The starting design is a 76-residue helical minibinder that rests its first and third helices against the NIF system FeS cluster assembly NifU N-terminal domain-containing protein from Bacteria division WOR-3. All structures and binding effects here are computed, not measured in a laboratory.

Target sequence: MPDKGVAEEHQDDRFDDLQQQVLKGMGKTYTPVVMALWKDPQNAGSLDYPDGYGQVTGPCGDTMQIWLRVRNDVIIDAKFWTDGCGPSIVCGSIITIMVKGKSLEAAVRIDQQMVLDELGGLPEESHHCALLAADALGAAIGCVRSELVAEKTKEVKHADI

Starting design: MRRGMSPEERREMRIFDFSMYLLFQVEYRGMKVEDVVEKMRRKMGISKEEIKEILELLAEEMPEREEEFRRYAAEL

Modelled complex:
């Protein structure tokens, strides 16, 4: 008989036990923040006509891409893509959360350790994913700053005429 | 975190990491489940048994796609 009285729960505990064993084991390895981003990574995607773009490929072969939209020196939107797996996806997601609302000066200071701290840690073999995200962010900010310098150079040349 | 994972912990980590990979390819890159599964099996060295576990994990955690993921798991 279907158990509609407990519609959200099934009596097939065997199936739940197997999948809960994997999730329970991951809770010993990954923090609640990492587990939440596993289910719902934020900021995946790209931006059309970004103000800054960074792409870095790490020694592991994973590539991280970060797009930034900047207004008045503040990052107002950030997106990421990666061809890496779990830890790379999580790191891309968390670093784009961390930078929204920050000035370029504050955001450029975000490094590997700050990404790890925001996640509550990762296994050592995955620490390179946090560095990859930080490096891609630095490249994207560098792109913003290079465009700003180029734009001001054009303005100065115009004014001199 | 612990140093040197047991074989069981490493297997669980693989299942979890690649479940996130599959979900990301499907939900955020718009790839079809069968295409991602084929890539995982043929190019990434992930066994049919592991992929079945991945799909079943995703079915449990993604109710809106549960039938789809369970169908692909059953076809393996």
């Amino acid at each position: 008989m279907p158990d509609k009285g407990v519609a959200e729960e099934h009596q097939d505990d065997r199936f739940d036990d197997l999948q809960q064993q994997v999730l329970k084991g991951m809770g010993k390895t990954y923090t609640p923040v990492v587990m939440a981003l596993w289910k719902d990574p934020q900021n995946a995607g790209s931006l059309d006509y970004p103000d800054g773009y960074g792409q870095v490929t790490g020694p592991c072969g994973d590539t991280m891409q970060i797009w930034l939209r900047v207004r008045n020196d503040v990052i107002i939107d950030a997106k990421f893509w990666t061809d890496g797996c779990g830890p790379s996806i999580v790191c891309g997601s968390i670093i784009t959360i961390m930078v929204k609302g920050k000035s370029l000066e504050a955001a450029v200071r975000i490094d590997q350790q700050m990404v790890l701290d925001e996640l509550g840690g990762l296994p050592e073999e995955s620490h390179h994913c946090a560095l990859l995200a930080a490096d891609a962010l630095g490249a994207a900010i560098g792109c913003v700053r290079s465009e700003l310098v180029a734009e001001k150079t054009k303005e100065v040349k115009h004014a001199d005429i | 975190m612990r140093r040197g994972m047991s074989p069981e912990e490493r297997r669980e980590m693989r299942i979890f990491d690649f479940s996130m990979y599959l979900l990301f390819q499907v939900e955020y890159r718009g790839m079809k489940v069968e295409d991602v599964v084929e890539k995982m099996r043929r190019k990434m060295g992930i066994s049919k048994e592991e992929i079945k576990e991945i799909l079943e994990l995703l079915a449990e955690e993604m109710p809106e796609r549960e039938e789809e993921f369970r169908r692909y798991a059953a076809e393996l």

Helix 1 supplies most of the interface, laying F16, M20 and F24 across a largely nonpolar target surface that includes M26, W38, I89 and W81. Helix 3 meets target Q19, L23, W38 and K39. Each trial mutates the working design, meaning the best binder so far, and is compared with it.

Trial 1. Binder M20, in helix 1, lies against target W38, G86, I89 and V90. How is predicted binding affected by M20L?

Result: Negatively, and by a lot. The variant cannot be placed reliably on the target. Both residues are hydrophobic, so shape is the likely problem: branched leucine may not fit where flexible methionine does.

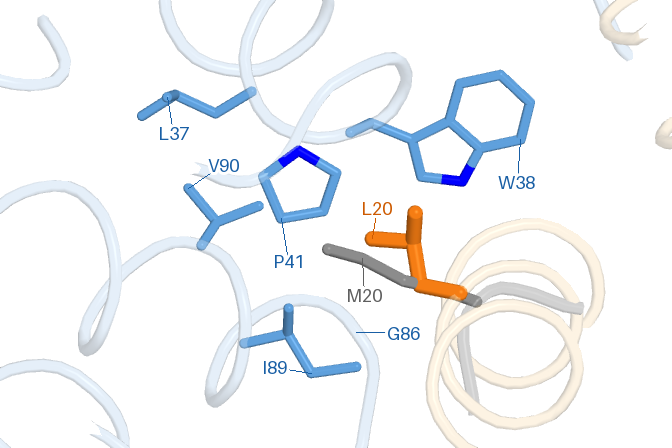
M20L near target W38, G86, I89 and V90, with the old side chain gray, the new one orange and target residues blue. In every panel, a dashed line is a polar contact in that particular model; some don't hold up in repeat predictions, and the text doesn't count them.

Trial 2. Binder E9, in helix 1, grazes target M26, while E53, in helix 3, grazes target V22. Is E9Y/E53Q predicted to improve on the working design?

Result: No, it is a large step backward. No dependable bound arrangement emerges. The pair removes negative charge and adds an aromatic ring, but such faint original contacts do not explain the loss.

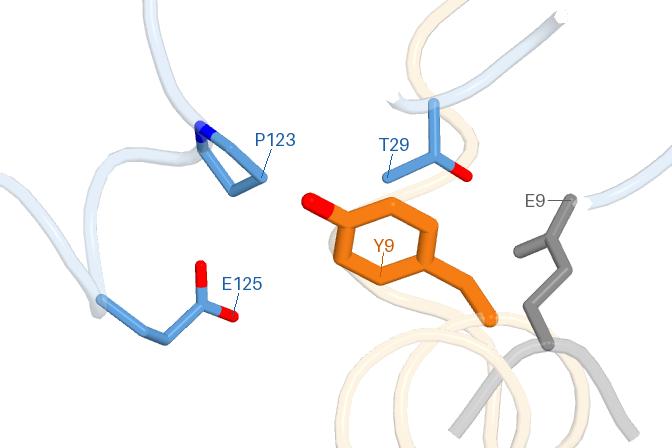
E9Y with target T29, P123 and E125.

Trial 3. Binder L58, in helix 3, only brushes target W38. Does L58P raise predicted binding?

Result: It doesn't; it lowers it sharply, leaving the binder's position uncertain. Proline lacks the backbone hydrogen bond donor that a helix relies on, so it probably distorts helix 3.

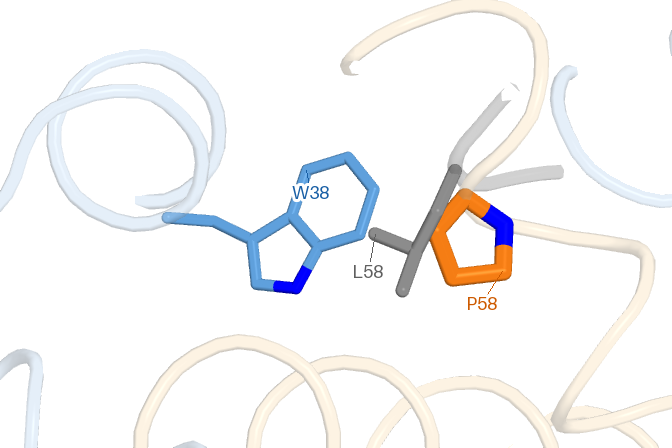
L58P beside target W38.

Trial 4. Binder R29, in helix 1, leans on target W81. How does R29I alter the modelled interaction?

Result: The interaction is diminished, with no clear docking geometry. A stiff side chain that branches next to the backbone may suit this end of the helix less well than flexible arginine.

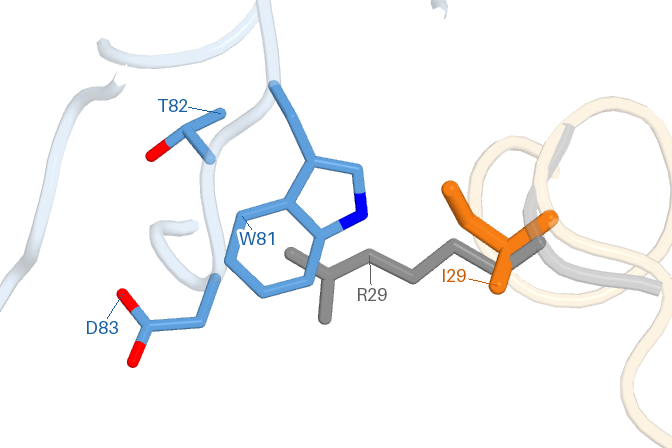
R29I with target W81, T82 and D83.

Trial 5. In helix 3, binder E60 contacts target Q19, and binder E61 contacts target L23 and W38 while forming a salt bridge to K39. Is E60N/E61Q expected to hurt or help binding?

Result: It hurts badly, and the complex cannot be modelled with confidence. Losing the charge that pairs with target K39 is a plausible cause, although neither mutation is tested alone.

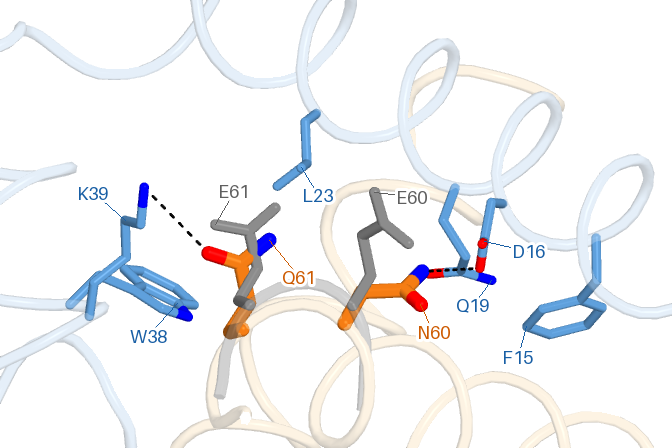
E60N/E61Q with target Q19, L23, W38 and K39.

Trial 6. Binder M20 still sits among target W38, G86, I89 and V90. Would M20A be a gain or a loss for predicted binding?

Result: A large gain, and M20A enters the working design. Alanine only lightly touches target W38, G86 and I89. Binder F16 now also reaches target V34 and G86, and binder E12 meets target G25, though binder D17 loses its hydrogen bond to target Y30. Together with M20L, this suggests a cramped spot where a small side chain lets the rest of the helix settle better.

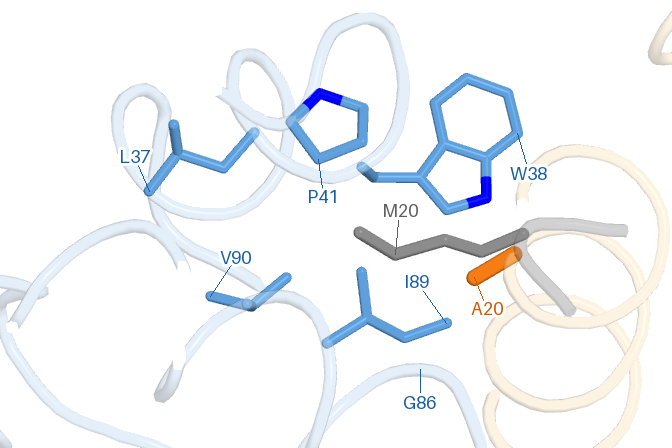
M20A near target W38, G86, I89 and V90.

Trial 7. In helix 1, binder S19 hydrogen bonds to target W38, and binder R29 rests on target W81. How is computed binding affected by S19T/R29K?

Result: Very negatively, with no trustworthy placement of the binder. Both changes look conservative, but threonine's extra methyl group may crowd the tryptophan, and lysine lacks arginine's flat tip. Either or both could be responsible.

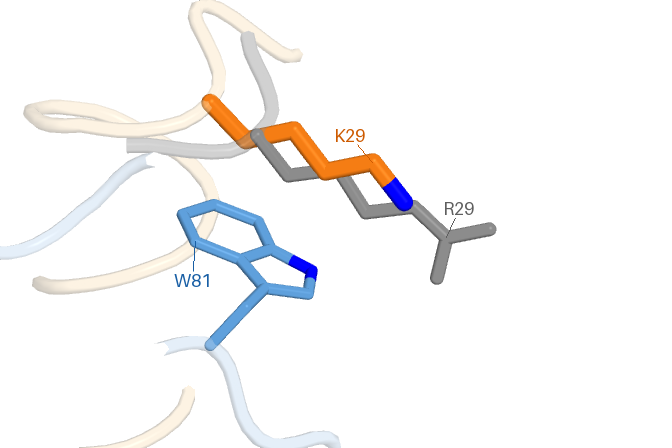
R29K beside target W81.

Trial 8. Binder F16, in helix 1, nestles among target M26, Y30, V34, M35, W38, G86 and P87. Binder L57, in helix 3, touches target Q19 and L23. Is F16D/L57M a predicted improvement?

Result: No, a major step backward. The variant has no well-defined binding position. Putting a charged aspartate into a nonpolar pocket is the likelier cause, though L57M may contribute.

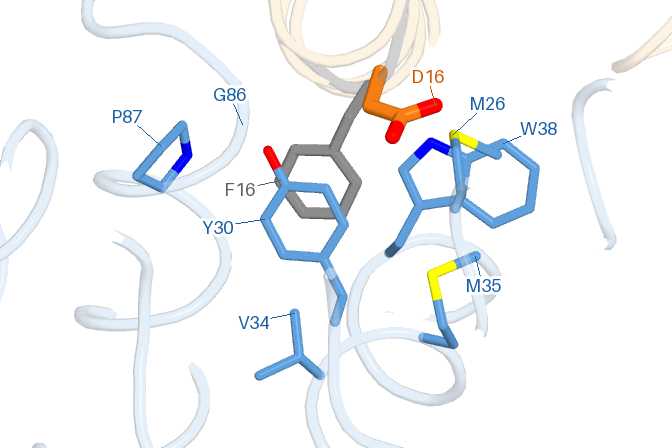
F16D, laid onto the earlier design's pose, among target M26, Y30, M35 and W38.

Trial 9. Binder M1, in the opening loop, has no lasting target contact. Binder Y28, in helix 1, lies against target P41 and A44 and hydrogen bonds to the P41 backbone. Does M1S/Y28A raise predicted binding?

Result: It does, and both mutations are carried forward. Binder A28 rests on target W81, and the new serine skims target E124. In helix 3, L58 now presses against target W38, and E61 gains a backbone hydrogen bond with target K39. Removing the bulky ring may let both helices seat better, but the two mutations are not separated.

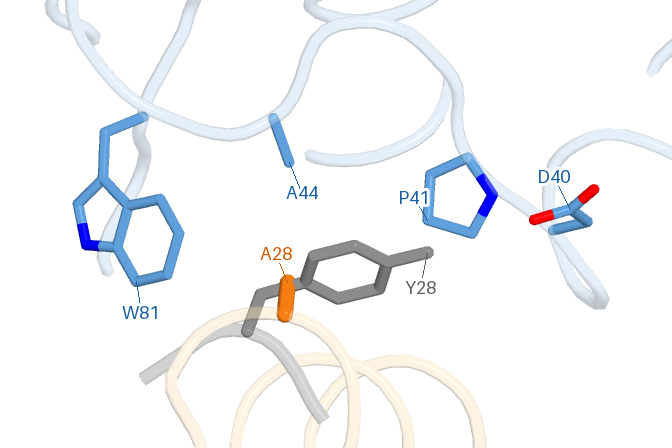
Y28A with target D40, P41, A44 and W81.

Trial 10. Binder R2, also in the opening loop, makes no consistent contact with the target. How does R2E alter the computed interaction?

Result: The interaction is greatly diminished, and the bound geometry becomes unreliable. Direct contacts offer no explanation, though the new negative charge might be repelled by target E124 and E125.

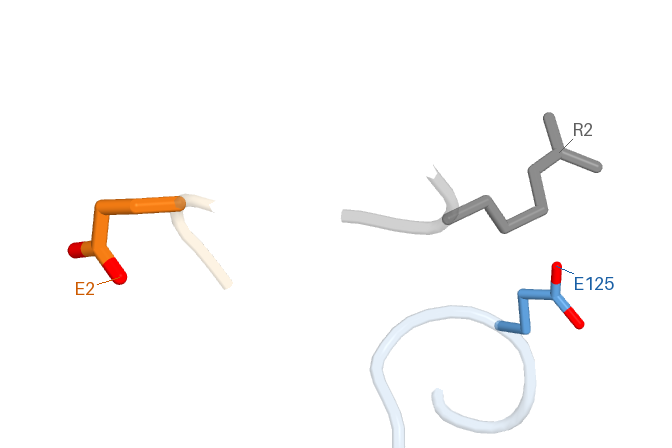
R2E, overlaid on the earlier design's pose, with target E125.

Trial 11. Binder S19 still holds its hydrogen bond to target W38. Is S19D predicted to hurt or help binding?

Result: It hurts severely, and no convincing complex is found. Aspartate can accept hydrogen bonds too, but partly burying its charge beside the tryptophan is probably costly.

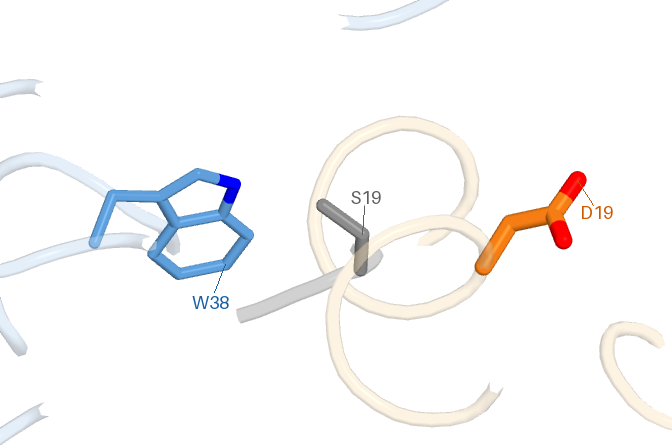
S19D beside target W38.

Trial 12. Binder R2 has no regular target partner. Binder D17, in helix 1, touches target P87 and shares a backbone-to-backbone hydrogen bond with G86, while binder L57 meets target Q19 and L23. Would R2N/D17N/L57S be a gain or a loss for modelled binding?

Result: A loss. Binder N2 stays unengaged and N17 keeps the aspartate's contacts, but S57 hardly reaches target Q19 and L23. Binder M13 loses target P123, although binder E56 picks up target F15 and binder F16 gains a backbone hydrogen bond with target W38. Reduced hydrophobic packing at position 57 is a reasonable but unproven explanation.

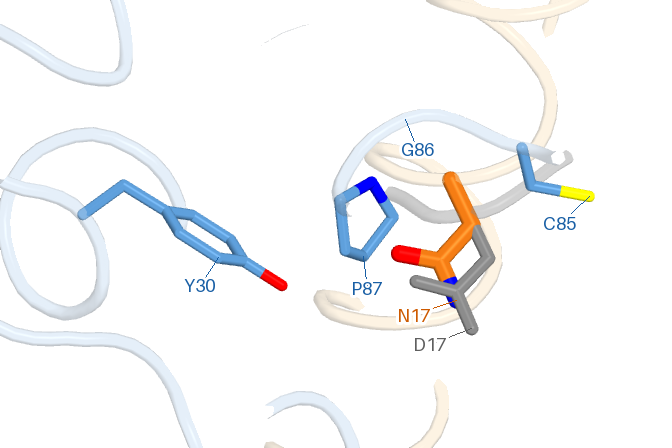
D17N with target Y30, C85, G86 and P87.

Trial 13. Binder R29 lies on target W81, binder R41 in helix 2 has no persistent target contact, and binder L57 touches target Q19 and L23. How is predicted binding affected by R29G/R41A/L57I?

Result: Positively, and all three join the working design. Binder I57 fits against target V22, L23 and W38. Binder G29 just brushes target W81, binder A41 remains unengaged, and binder F24 adds target T82. The more hydrophobic surroundings of isoleucine may explain the gain, but no single mutation can be credited.

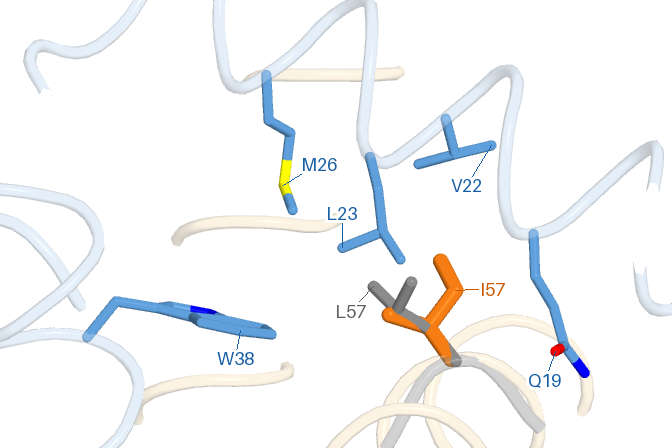
L57I with target Q19, V22, L23 and W38.

Trial 14. Binder S19 touches and hydrogen bonds to target W38, and binder A20 lightly meets target W38, G86 and I89. Binder E56, in helix 3, grazes target Q19. Is S19A/A20I/E56F predicted to be an improvement?

Result: No, a big step backward. Binder I20 and F56 press more firmly on those same partners, but A19 loses the tryptophan. Binder M13 and D17 gain contact with target Y30, while binder E12, I15 and F16 lose target G25, V22 and V34, respectively. This partly reverses the changes seen with M20A, suggesting that bulk at position 20 shifts the helix. The missing serine hydrogen bond may also matter.

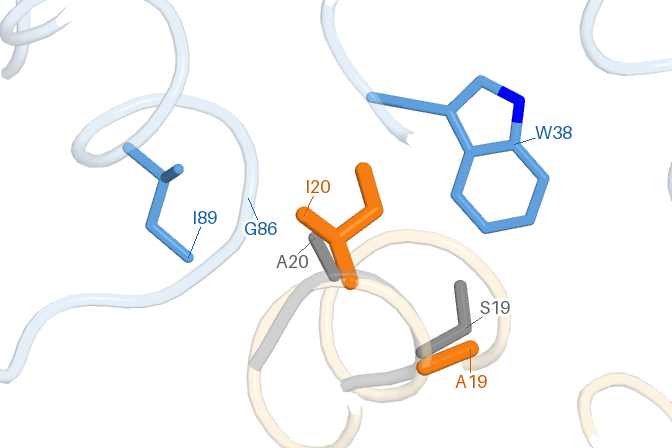
S19A/A20I with target W38, G86 and I89.

Trial 15. In helix 1, binder F18 contacts target C85, and binder F24 sits among target P41, A44, F80, W81, T82 and I89. Does F18Y/F24A raise computed binding?

Result: It doesn't; it lowers it steeply, and the binder finds no settled position. Emptying the pocket that F24 fills seems the main cost, though the added hydroxyl at position 18 cannot be ruled out.

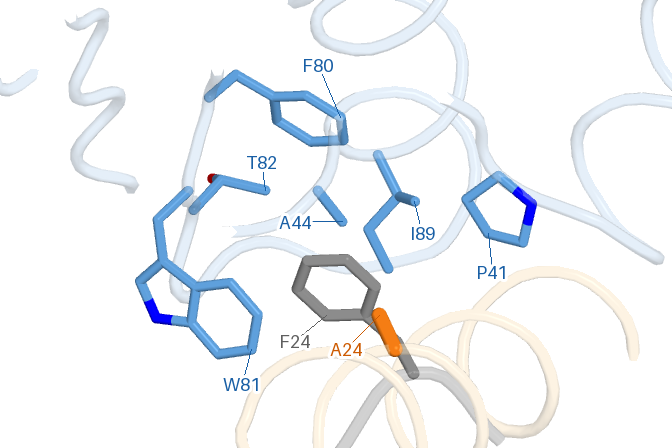
F24A among target P41, A44, F80, W81 and I89.

Trial 16. Binder F16 still occupies the pocket lined by target M26, Y30, V34, M35, W38, G86 and P87. How does F16A alter the predicted interaction?

Result: The interaction is diminished. Alanine retains packing only with target M26 and makes a backbone hydrogen bond with W38. Nearby contacts rearrange: binder R10 gains a salt bridge to target E125, binder E12 and M13 switch partners, and binder S19 loses its hydrogen bond. The new contacts apparently cannot replace the buried ring.

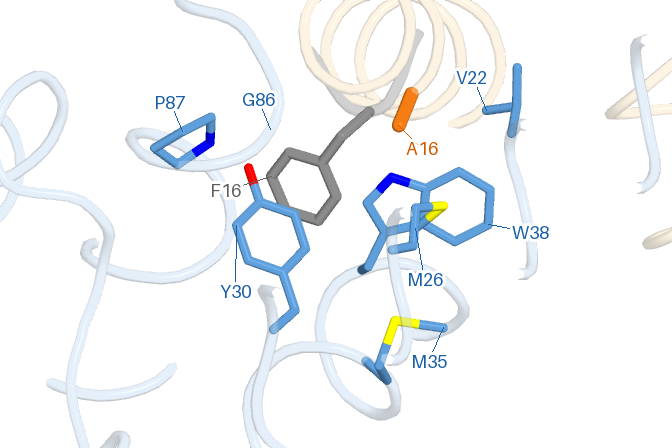
F16A among target M26, Y30, M35 and W38.

Trial 17. Binder M13, in helix 1, touches target P123, binder F16 fills its nonpolar pocket, and binder I57 lies against target V22, L23 and W38. Is M13R/F16R/I57L expected to hurt or help binding?

Result: It hurts greatly, leaving no credible bound structure. As with aspartate, a charge at position 16 probably suits the pocket poorly, although both charged variants carry other mutations.

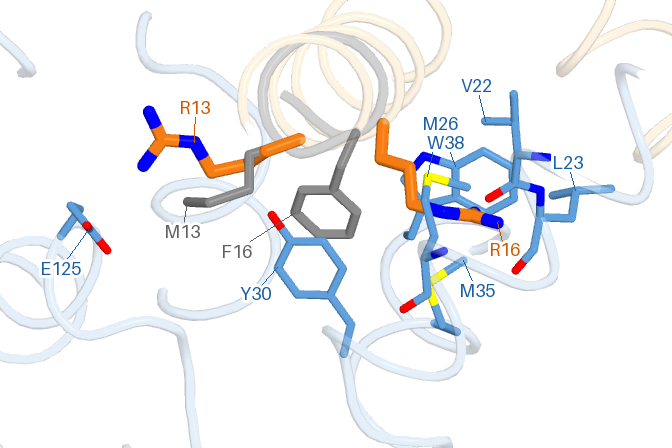
M13R/F16R, placed on the earlier design's pose, with target M26, Y30, W38 and E125.

The best design overall comes from trial 13 and carries M1S/M20A/Y28A/R29G/R41A/L57I. It is predicted to bind far better than the starting design, and its interface is modelled with confidence.

Final design: SRRGMSPEERREMRIFDFSAYLLFQVEAGGMKVEDVVEKMARKMGISKEEIKEILEILAEEMPEREEEFRRYAAEL

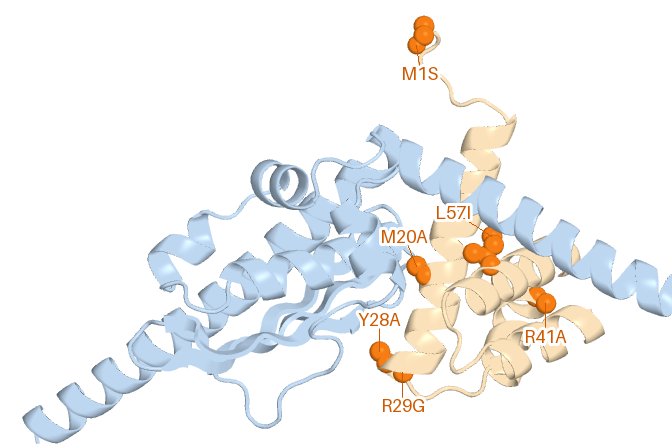
The whole final complex, with the target pale blue, the binder pale orange and side chains that differ from the start as orange spheres.

Against this target, the predictions favor large side chains in the pockets and small ones where helix 1 runs close to the surface. Binder F16 fills the pocket around target M26, Y30 and W38, and binder F24 appears to do the same beside target F80 and W81. Between them, the preferred residues are serine at 19, hydrogen bonding to target W38, and alanine at 20, the clearest single gain. Small residues at 28 and 29 also fit, though they are tested only in combination. On helix 3, the favored arrangement has hydrophobic I57 and L58 against target W38, with binder E61 paired to target K39.

The predictions argue against branched bulk at binder position 20, isoleucine at 29, aspartate at 19, glutamate at 2, proline within helix 3 and loss of the ring at 16. Less directly, they also warn against a charge at 16, shrinking 24 or 57, and neutralizing the glutamates at 60 and 61.